The site on the putative HNH nuclease YajD from Clostridium beijerinckii posed a problem of mixed chemistry. Exposed hydrophobic side chains lay among charged groups and free backbone atoms, so a binder had to cover nonpolar surface without burying polar groups unpaired. Substitutions were tried in a 93-residue helical minibinder, each round starting from the best design so far, the baseline. All structures and binding effects described here were computed, and none was measured.

Target sequence: MKDTVLLLCRKWVVSIIAIYRKCSICGKKVEQYKKCECEITTRRDSYKEYKKHRQDKDRQRLYSSKTWIRLRDVMYRKFMALCIVCLLKDNKIVNATTVHHVIPTEDDDSRWLDESNLCCVCSRCHQLIHNQYESKNKKEIQNILFGLIKKFEKEYG

Starting binder: SEEEALEGAERLKEIFEDDPDAVRLIQFMQMLVREEPFSDDEVRELGSFVSSREMRRALRDRLDEVRDERDQFLILQLMVAVRPMGKEFKRAQ

Predicted structure:
């Protein structure tokens, strides 16, 4: 009983506290706190694709406002600048690149600055979420994301 | 690897040198990695630390204070490791 708890805790410490990781794109060994060149290139490409999908210039103005930028920075601090999907589903420390609106502004613009409607995600998870938003699974994914926000607040808040 | 976890723990003790409870938690983590035996009192103390809101708050405050990217990542790793360890102690009760 006591030995079992210590064994499991040891496995968590050894697996989580690590200096190196494998890049998910090219498989090369990199320091945990640094980005692989593949990841930098993919982030740029994903950002360009994200920007193309958001060709509404009025919406780009909203996301460039000082009010939004200040709230975005607050949200990054709240979520430790981490992708909460990677953190809570996989126990992986992955930097967030986006503050995501669970209920999009075009669906309900009254929640644009609502902190309970915001979470931090990495580029990969953000793309997967948007793909699901374009499918019949939109409401299911939104419910999952709200659940993850509450779980983060309970476990890390 | 075990070697990497011990190296990270040594740096973490430096980062938290002014917080004896955090240093003690990190020392317990080194004991875990090295597979050193724990007394009953040490097991209870570890369980207390990994379940403590005060400990979680102290770790988060230090994360918000430090500016070195490597140090920030190590603190994040510590914070993320504490959560499942706390759950293991709760499950064992």
């Amino acid at each position: 009983m006591k030995d079992t708890v210590l064994l499991l805790c040891r496995k968590w410490v050894v697996s989580i506290i690590a200096i190196y990781r494998k890049c998910s794109i090219c498989g090369k060994k990199v320091e945990q706190y640094k980005k692989c060149e593949c990841e930098i290139t993919t982030r740029r490409d994903s950002y360009k694709e994200y920007k193309k999908h958001r060709q509404d210039k009025d919406r780009q103005r909203l996301y460039s406002s000082k009010t939004w930028i200040r709230l975005r920075d607050v949200m990054y601090r709240k979520f430790m600048a981490l992708c909460i999907v990677c953190l809570l589903k996989d126990n992986k420390i992955v930097n967030a690149t986006t503050v995501h609106h669970v209920i999009p502004t075009e669906d309900d613009d009254s929640r644009w600055l609502d902190e309970s409607n915001l979470c931090c995600v990495c580029s990969r998870c953000h793309q997967l979420i948007h793909n699901q938003y374009e499918s019949k699974n939109k409401k299911e994914i939104q419910n999952i994301l709200f659940g993850l926000i509450k779980k983060f607040e309970k476990e890390y808040g | 690897s075990e070697e990497e976890a011990l190296e990270g723990a040594e740096r973490l003790k430096e980062i938290f040198e002014d917080d004896p409870d955090a240093v003690r938690l990190i020392q317990f983590m080194q004991m875990l990695v090295r597979e050193e035996p724990f007394s009953d009192d040490e097991v209870r103390e570890l369980g207390s630390f990994v379940s403590s809101r005060e400990m979680r708050r102290a770790l988060r405050d230090r994360l918000d204070e430090v500016r070195d990217e490597r140090d920030q990542f190590l603190i994040l790793q510590l914070m993320v490791a504490v959560r499942p360890m706390g759950k293991e102690f709760k499950r064992a009760q």

## Round 1: positions 69 and 77

The first round introduced p.Glu69Trp/p.Gln77Ile. Binder Glu69 had rested against target Tyr33, while Gln77 had hydrogen-bonded to the target backbone at Ile16 and Ala18. Predicted affinity fell sharply. No reliable binding mode emerged, so new contacts could not be assigned. An isoleucine side chain cannot form hydrogen bonds, but the bulky tryptophan may also have contributed.

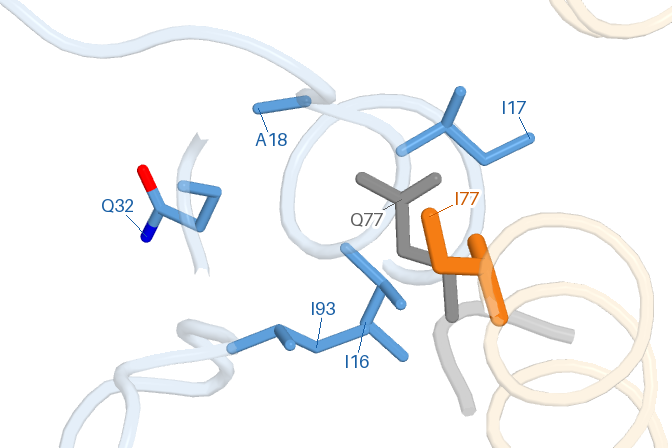
The p.Gln77Ile substitution near target Ile16, Ile17 and Ala18, with the old side chain gray, the new one orange and target residues blue. Only one of the repeated predictions is pictured each time, with dashes for its possible hydrogen bonds; the text follows the consensus of the predictions, so the two can differ.

## Round 2: positions 4 and 33

In p.Glu4Arg/p.Val33Phe, the glutamate had lain against target Ile19 and Tyr20, and the valine against target Val13 and Val14. The variant was a much poorer predicted binder. Its placement was uncertain, leaving charge reversal and crowding by the ring as possible causes.

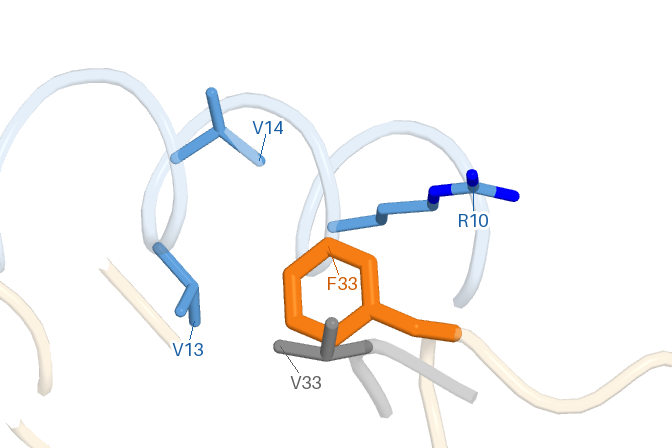
The p.Val33Phe substitution beside target Arg10, Val13 and Val14.

## Round 3: position 2

The substitution p.Glu2Asn replaced a salt-bridge partner of target Arg10 that also touched target Val14. Predicted affinity was essentially unchanged, and the baseline stayed. Asparagine hydrogen-bonded to the same arginine, suggesting that a charge was not required here.

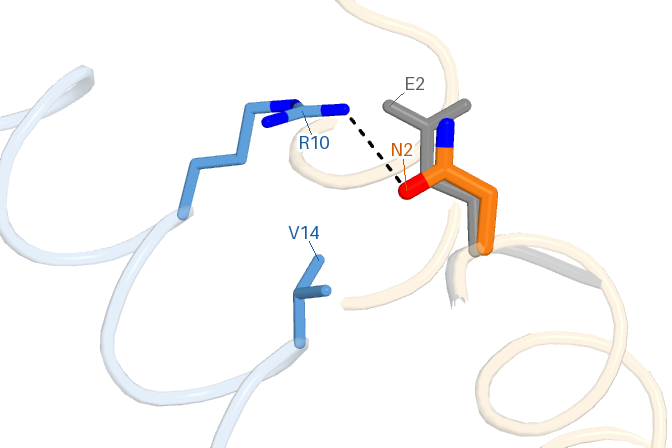
The p.Glu2Asn substitution with target Arg10 and Val14.

## Round 4: positions 4 and 32

Next came p.Glu4Val/p.Leu32Met. Glu4 had contacted target Ile19 and Tyr20, and Leu32 had nestled against target Leu6, Cys9 and Arg10. Predicted affinity fell. The complex could not be modelled with confidence, so contacts offered no explanation.

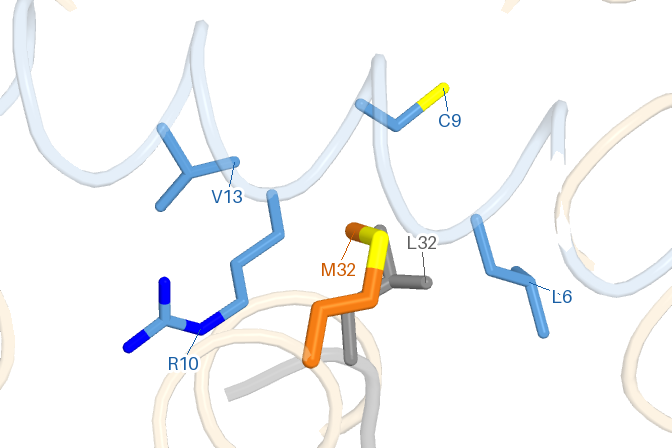
The p.Leu32Met substitution among target Leu6, Cys9, Arg10 and Val13.

## Round 5: position 84

With p.Pro84Gln, the change lay in the binder's fifth helix, where proline had touched target Trp12. Predicted affinity rose sharply, and the variant became the baseline. Glutamine kept that contact, reached target Ile16 and Ile93, and hydrogen-bonded to target Tyr156. Elsewhere, binder Asp64 gained a salt bridge to target Arg77. Proline lacks the amide hydrogen that helical bonding needs, so a more regular helix may have mattered alongside the longer reach.

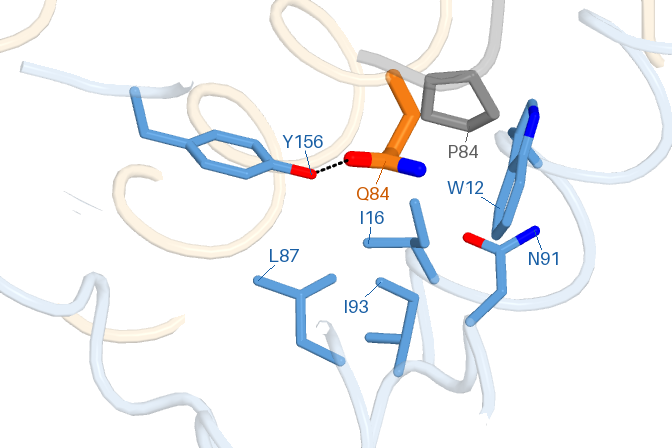
The p.Pro84Gln substitution near target Trp12, Ile16, Ile93 and Tyr156.

## Round 6: positions 69 and 77

The pair p.Glu69Lys/p.Gln77Asp revisited the neighbor of target Tyr33 and the glutamine bonded to the target backbone at Ile16 and Ala18. This made a poorer predicted binder. Lysine still touched Tyr33, but aspartate retained only the Ala18 hydrogen bond. A short, charged side chain plausibly suited this nonpolar stretch less well, although its effect was not isolated.

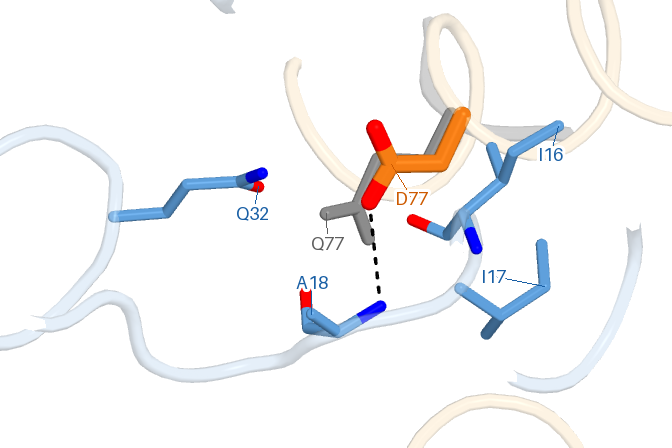
The p.Gln77Asp substitution beside target Ile16, Ile17 and Ala18.

## Round 7: positions 1 and 4

At the binder's amino terminus, p.Ser1Gly/p.Glu4Asp changed a serine that grazed target Val14 and Ile17 and the glutamate lying on target Ile19 and Tyr20. A fall in predicted affinity followed. Glycine only brushed Val14, while aspartate touched target Ala18 and Ile19 and bonded to the backbone of Tyr20. That bond may not have repaid the lost packing on Tyr20, or glycine may have loosened the start of the helix.

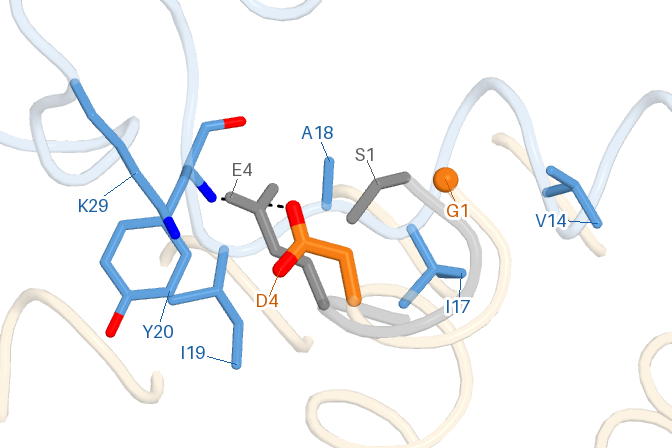
The p.Ser1Gly/p.Glu4Asp substitutions near target Val14, Ile17, Ile19 and Tyr20.

## Round 8: position 92

Near the other terminus, p.Ala92Val enlarged a residue that had scarcely reached target Val5. Predicted affinity held steady, and valine was not kept. It packed against target Met1 and Val5, but this peripheral contact apparently added little.

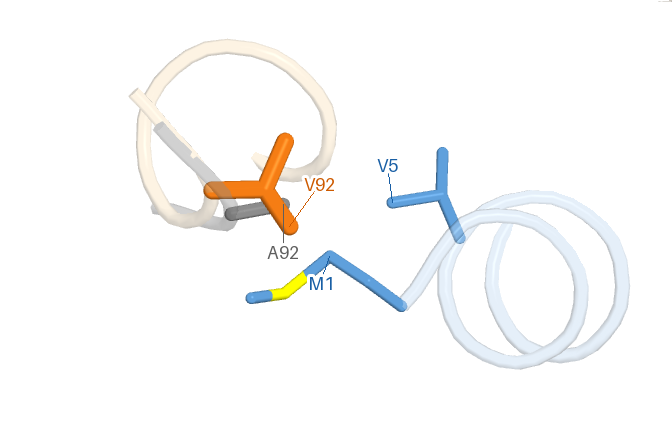
The p.Ala92Val substitution with target Met1 and Val5.

## Round 9: position 76

The substitution p.Leu76Lys put a charge where leucine had leaned on target Met80. The result was a better predicted binder and a new baseline. Lysine packed against target Leu82 and hydrogen-bonded to target Asn95 and the Met80 backbone. Its hydrocarbon stem probably preserved nonpolar contact while its amino group found partners that leucine could not use.

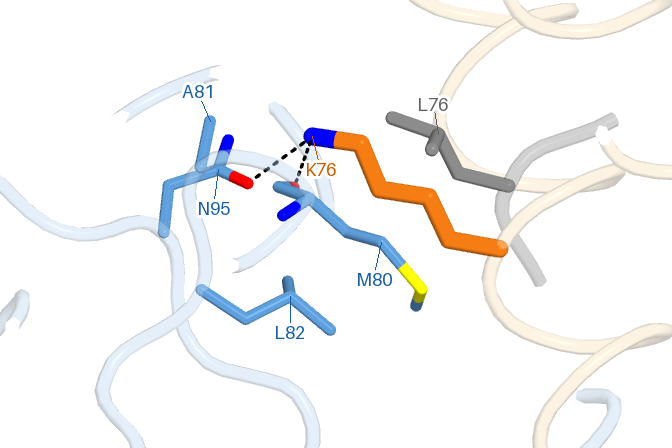
The p.Leu76Lys substitution among target Met80, Leu82 and Asn95.

## Round 10: positions 64 and 79

In p.Asp64Phe/p.Met79Ile, the aspartate had formed a salt bridge with target Arg77, and the methionine had touched target Met80. Predicted affinity rose, and both substitutions were carried forward. Phenylalanine lay against Arg77, and isoleucine contacted both Met80 and target Tyr156. Aromatic rings can pair favorably with arginine, and isoleucine extended the nonpolar contact, but either could have supplied the gain.

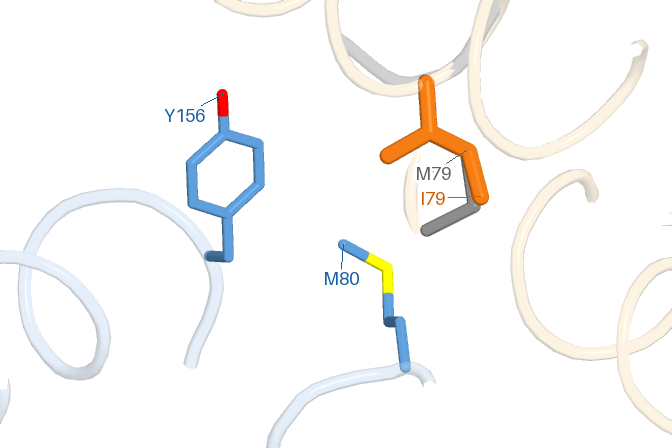
The p.Met79Ile substitution with target Met80 and Tyr156.

## Round 11: positions 83 and 92

Before p.Arg83Gln/p.Ala92Met, the arginine had touched target Glu155 and Tyr156 and bonded to the Glu155 backbone, while the alanine now rested on target Val5. Predicted affinity barely moved, so the baseline stood. The packing persisted at both positions without the hydrogen bond, which therefore seemed dispensable.

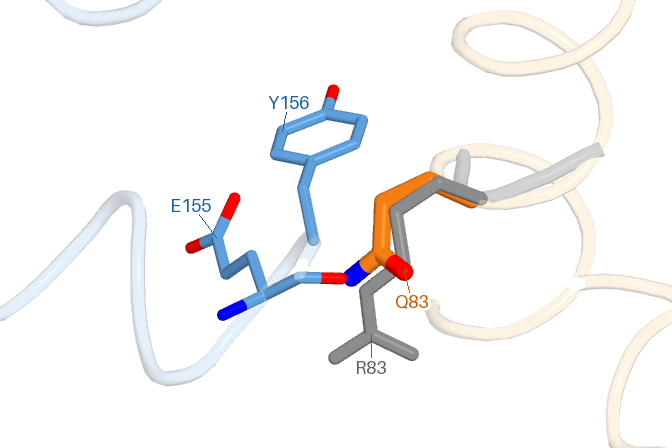
The p.Arg83Gln substitution beside target Glu155 and Tyr156.

## Round 12: position 5

The substitution p.Ala5Met lengthened a first-helix residue just within reach of target Val13, Val14 and Ile17. It gave a comparable predicted binder and was not retained. Methionine settled on Val13 and Ile17, but binder Val33 and Met29 lost their respective contacts with them, suggesting an exchange with little net gain.

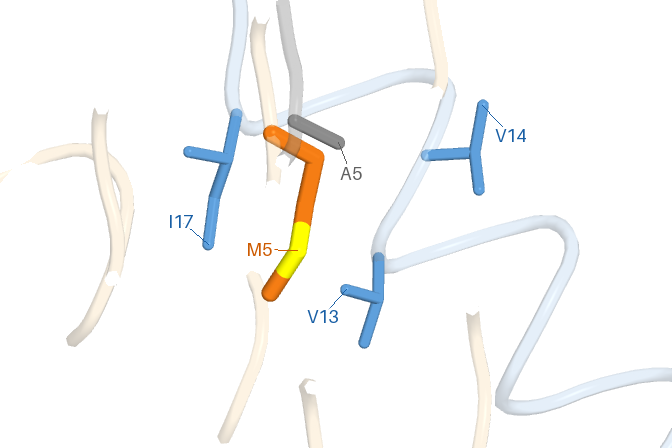
The p.Ala5Met substitution near target Val13, Val14 and Ile17.

## Round 13: position 85

With p.Met85Phe, a ring replaced the flexible side chain covering target Cys9 and Val13. Predicted affinity stayed level, as did the baseline. Phenylalanine kept both contacts and added target Trp12, so this patch appeared to accept either hydrophobic shape.

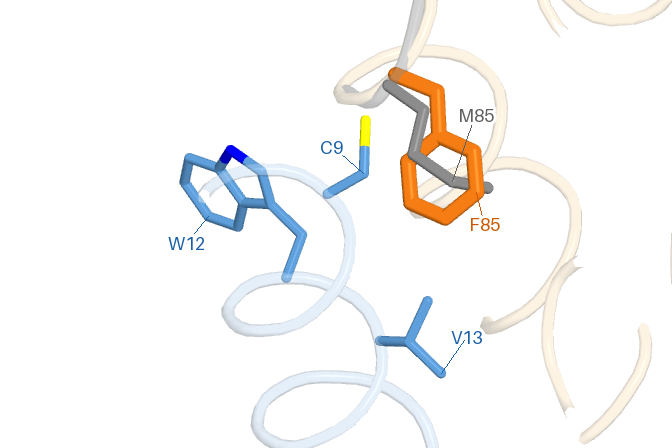
The p.Met85Phe substitution against target Cys9, Trp12 and Val13.

## Round 14: position 92

The substitution p.Ala92Asn placed an amide where alanine had met target Val5. No appreciable change in predicted affinity resulted, and alanine stayed. Asparagine also touched Val5. Together with valine and methionine, it suggested a position largely indifferent to size and polarity.

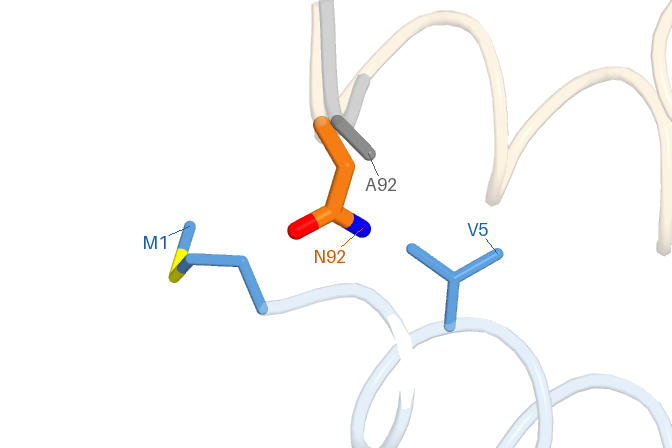
The p.Ala92Asn substitution with target Met1 and Val5.

## Round 15: positions 2 and 32

The pair p.Glu2Leu/p.Leu32Ile altered the salt-bridge partner of target Arg10 and the leucine against target Leu6, Cys9 and Arg10. The variant was neither a better nor a poorer predicted binder and was set aside. Leu2 made only glancing contact, and Ile32 lost Leu6 but kept its other partners. As in round 3, the salt bridge appeared expendable.

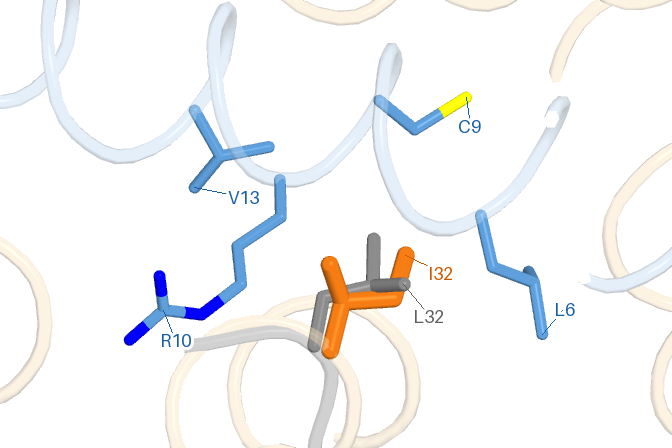
The p.Leu32Ile substitution near target Leu6, Cys9, Arg10 and Val13.

## Round 16: positions 32 and 60

In p.Leu32Trp/p.Arg60Asp, the same leucine on target Leu6, Cys9 and Arg10 changed along with an arginine bonded to the target backbone at Arg77 and Lys78. Predicted affinity fell steeply. Tryptophan kept leucine's contacts and added target Val13, but Asp60 made no lasting contact, and binder Glu4 lost its hydrogen bonds to the target backbone. Aspartate cannot donate hydrogen bonds as arginine does, and tryptophan may have displaced the first helix; the two effects could not be separated.

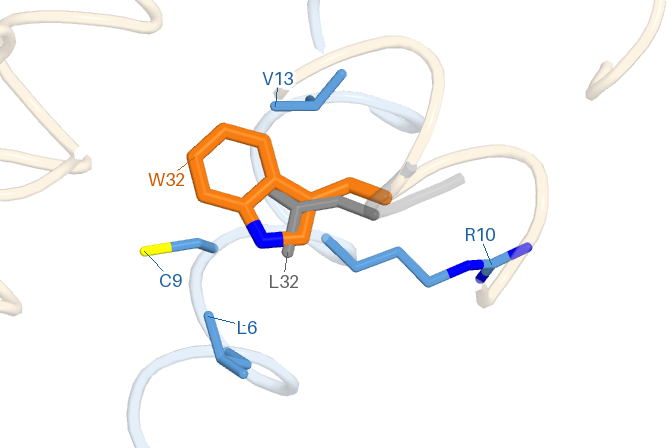
The p.Leu32Trp substitution among target Leu6, Cys9, Arg10 and Val13.

## What the predictions favored

The best design came from round 10 and carried p.Asp64Phe/p.Leu76Lys/p.Met79Ile/p.Pro84Gln. It was a much better predicted binder than the start, with a confidently modelled interface.

Final binder: SEEEALEGAERLKEIFEDDPDAVRLIQFMQMLVREEPFSDDEVRELGSFVSSREMRRALRDRLFEVRDERDQFLIKQLIVAVRQMGKEFKRAQ

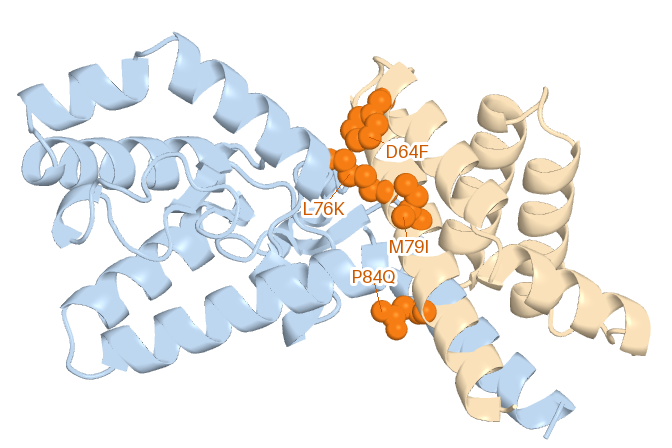
The final complex, with the target pale blue, the binder pale orange and side chains differing from the start as orange spheres.

The predictions favored a binder whose fifth helix carried much of the interface. Glutamine was preferred to proline at 84, against target Trp12, although its bond to target Tyr156 was absent from the final model. Lysine suited 76, where it reached polar groups in the target's loops. Phe64 and Ile79 were favored as a pair, covering target Arg77, Met80 and Tyr156. On the target's hydrophobic helix, leucine or isoleucine served at binder position 32, and methionine or phenylalanine at 85.

The predictions also favored keeping binder Glu4, Arg60 and Gln77, which all bonded to target backbone, though each was replaced only alongside another substitution. With the same caveat, they argued against large aromatic residues at 32, 33 and 69. Binder positions 2, 5, 83 and 92 tolerated change, and extra contacts at 5 or 92 brought no predicted benefit.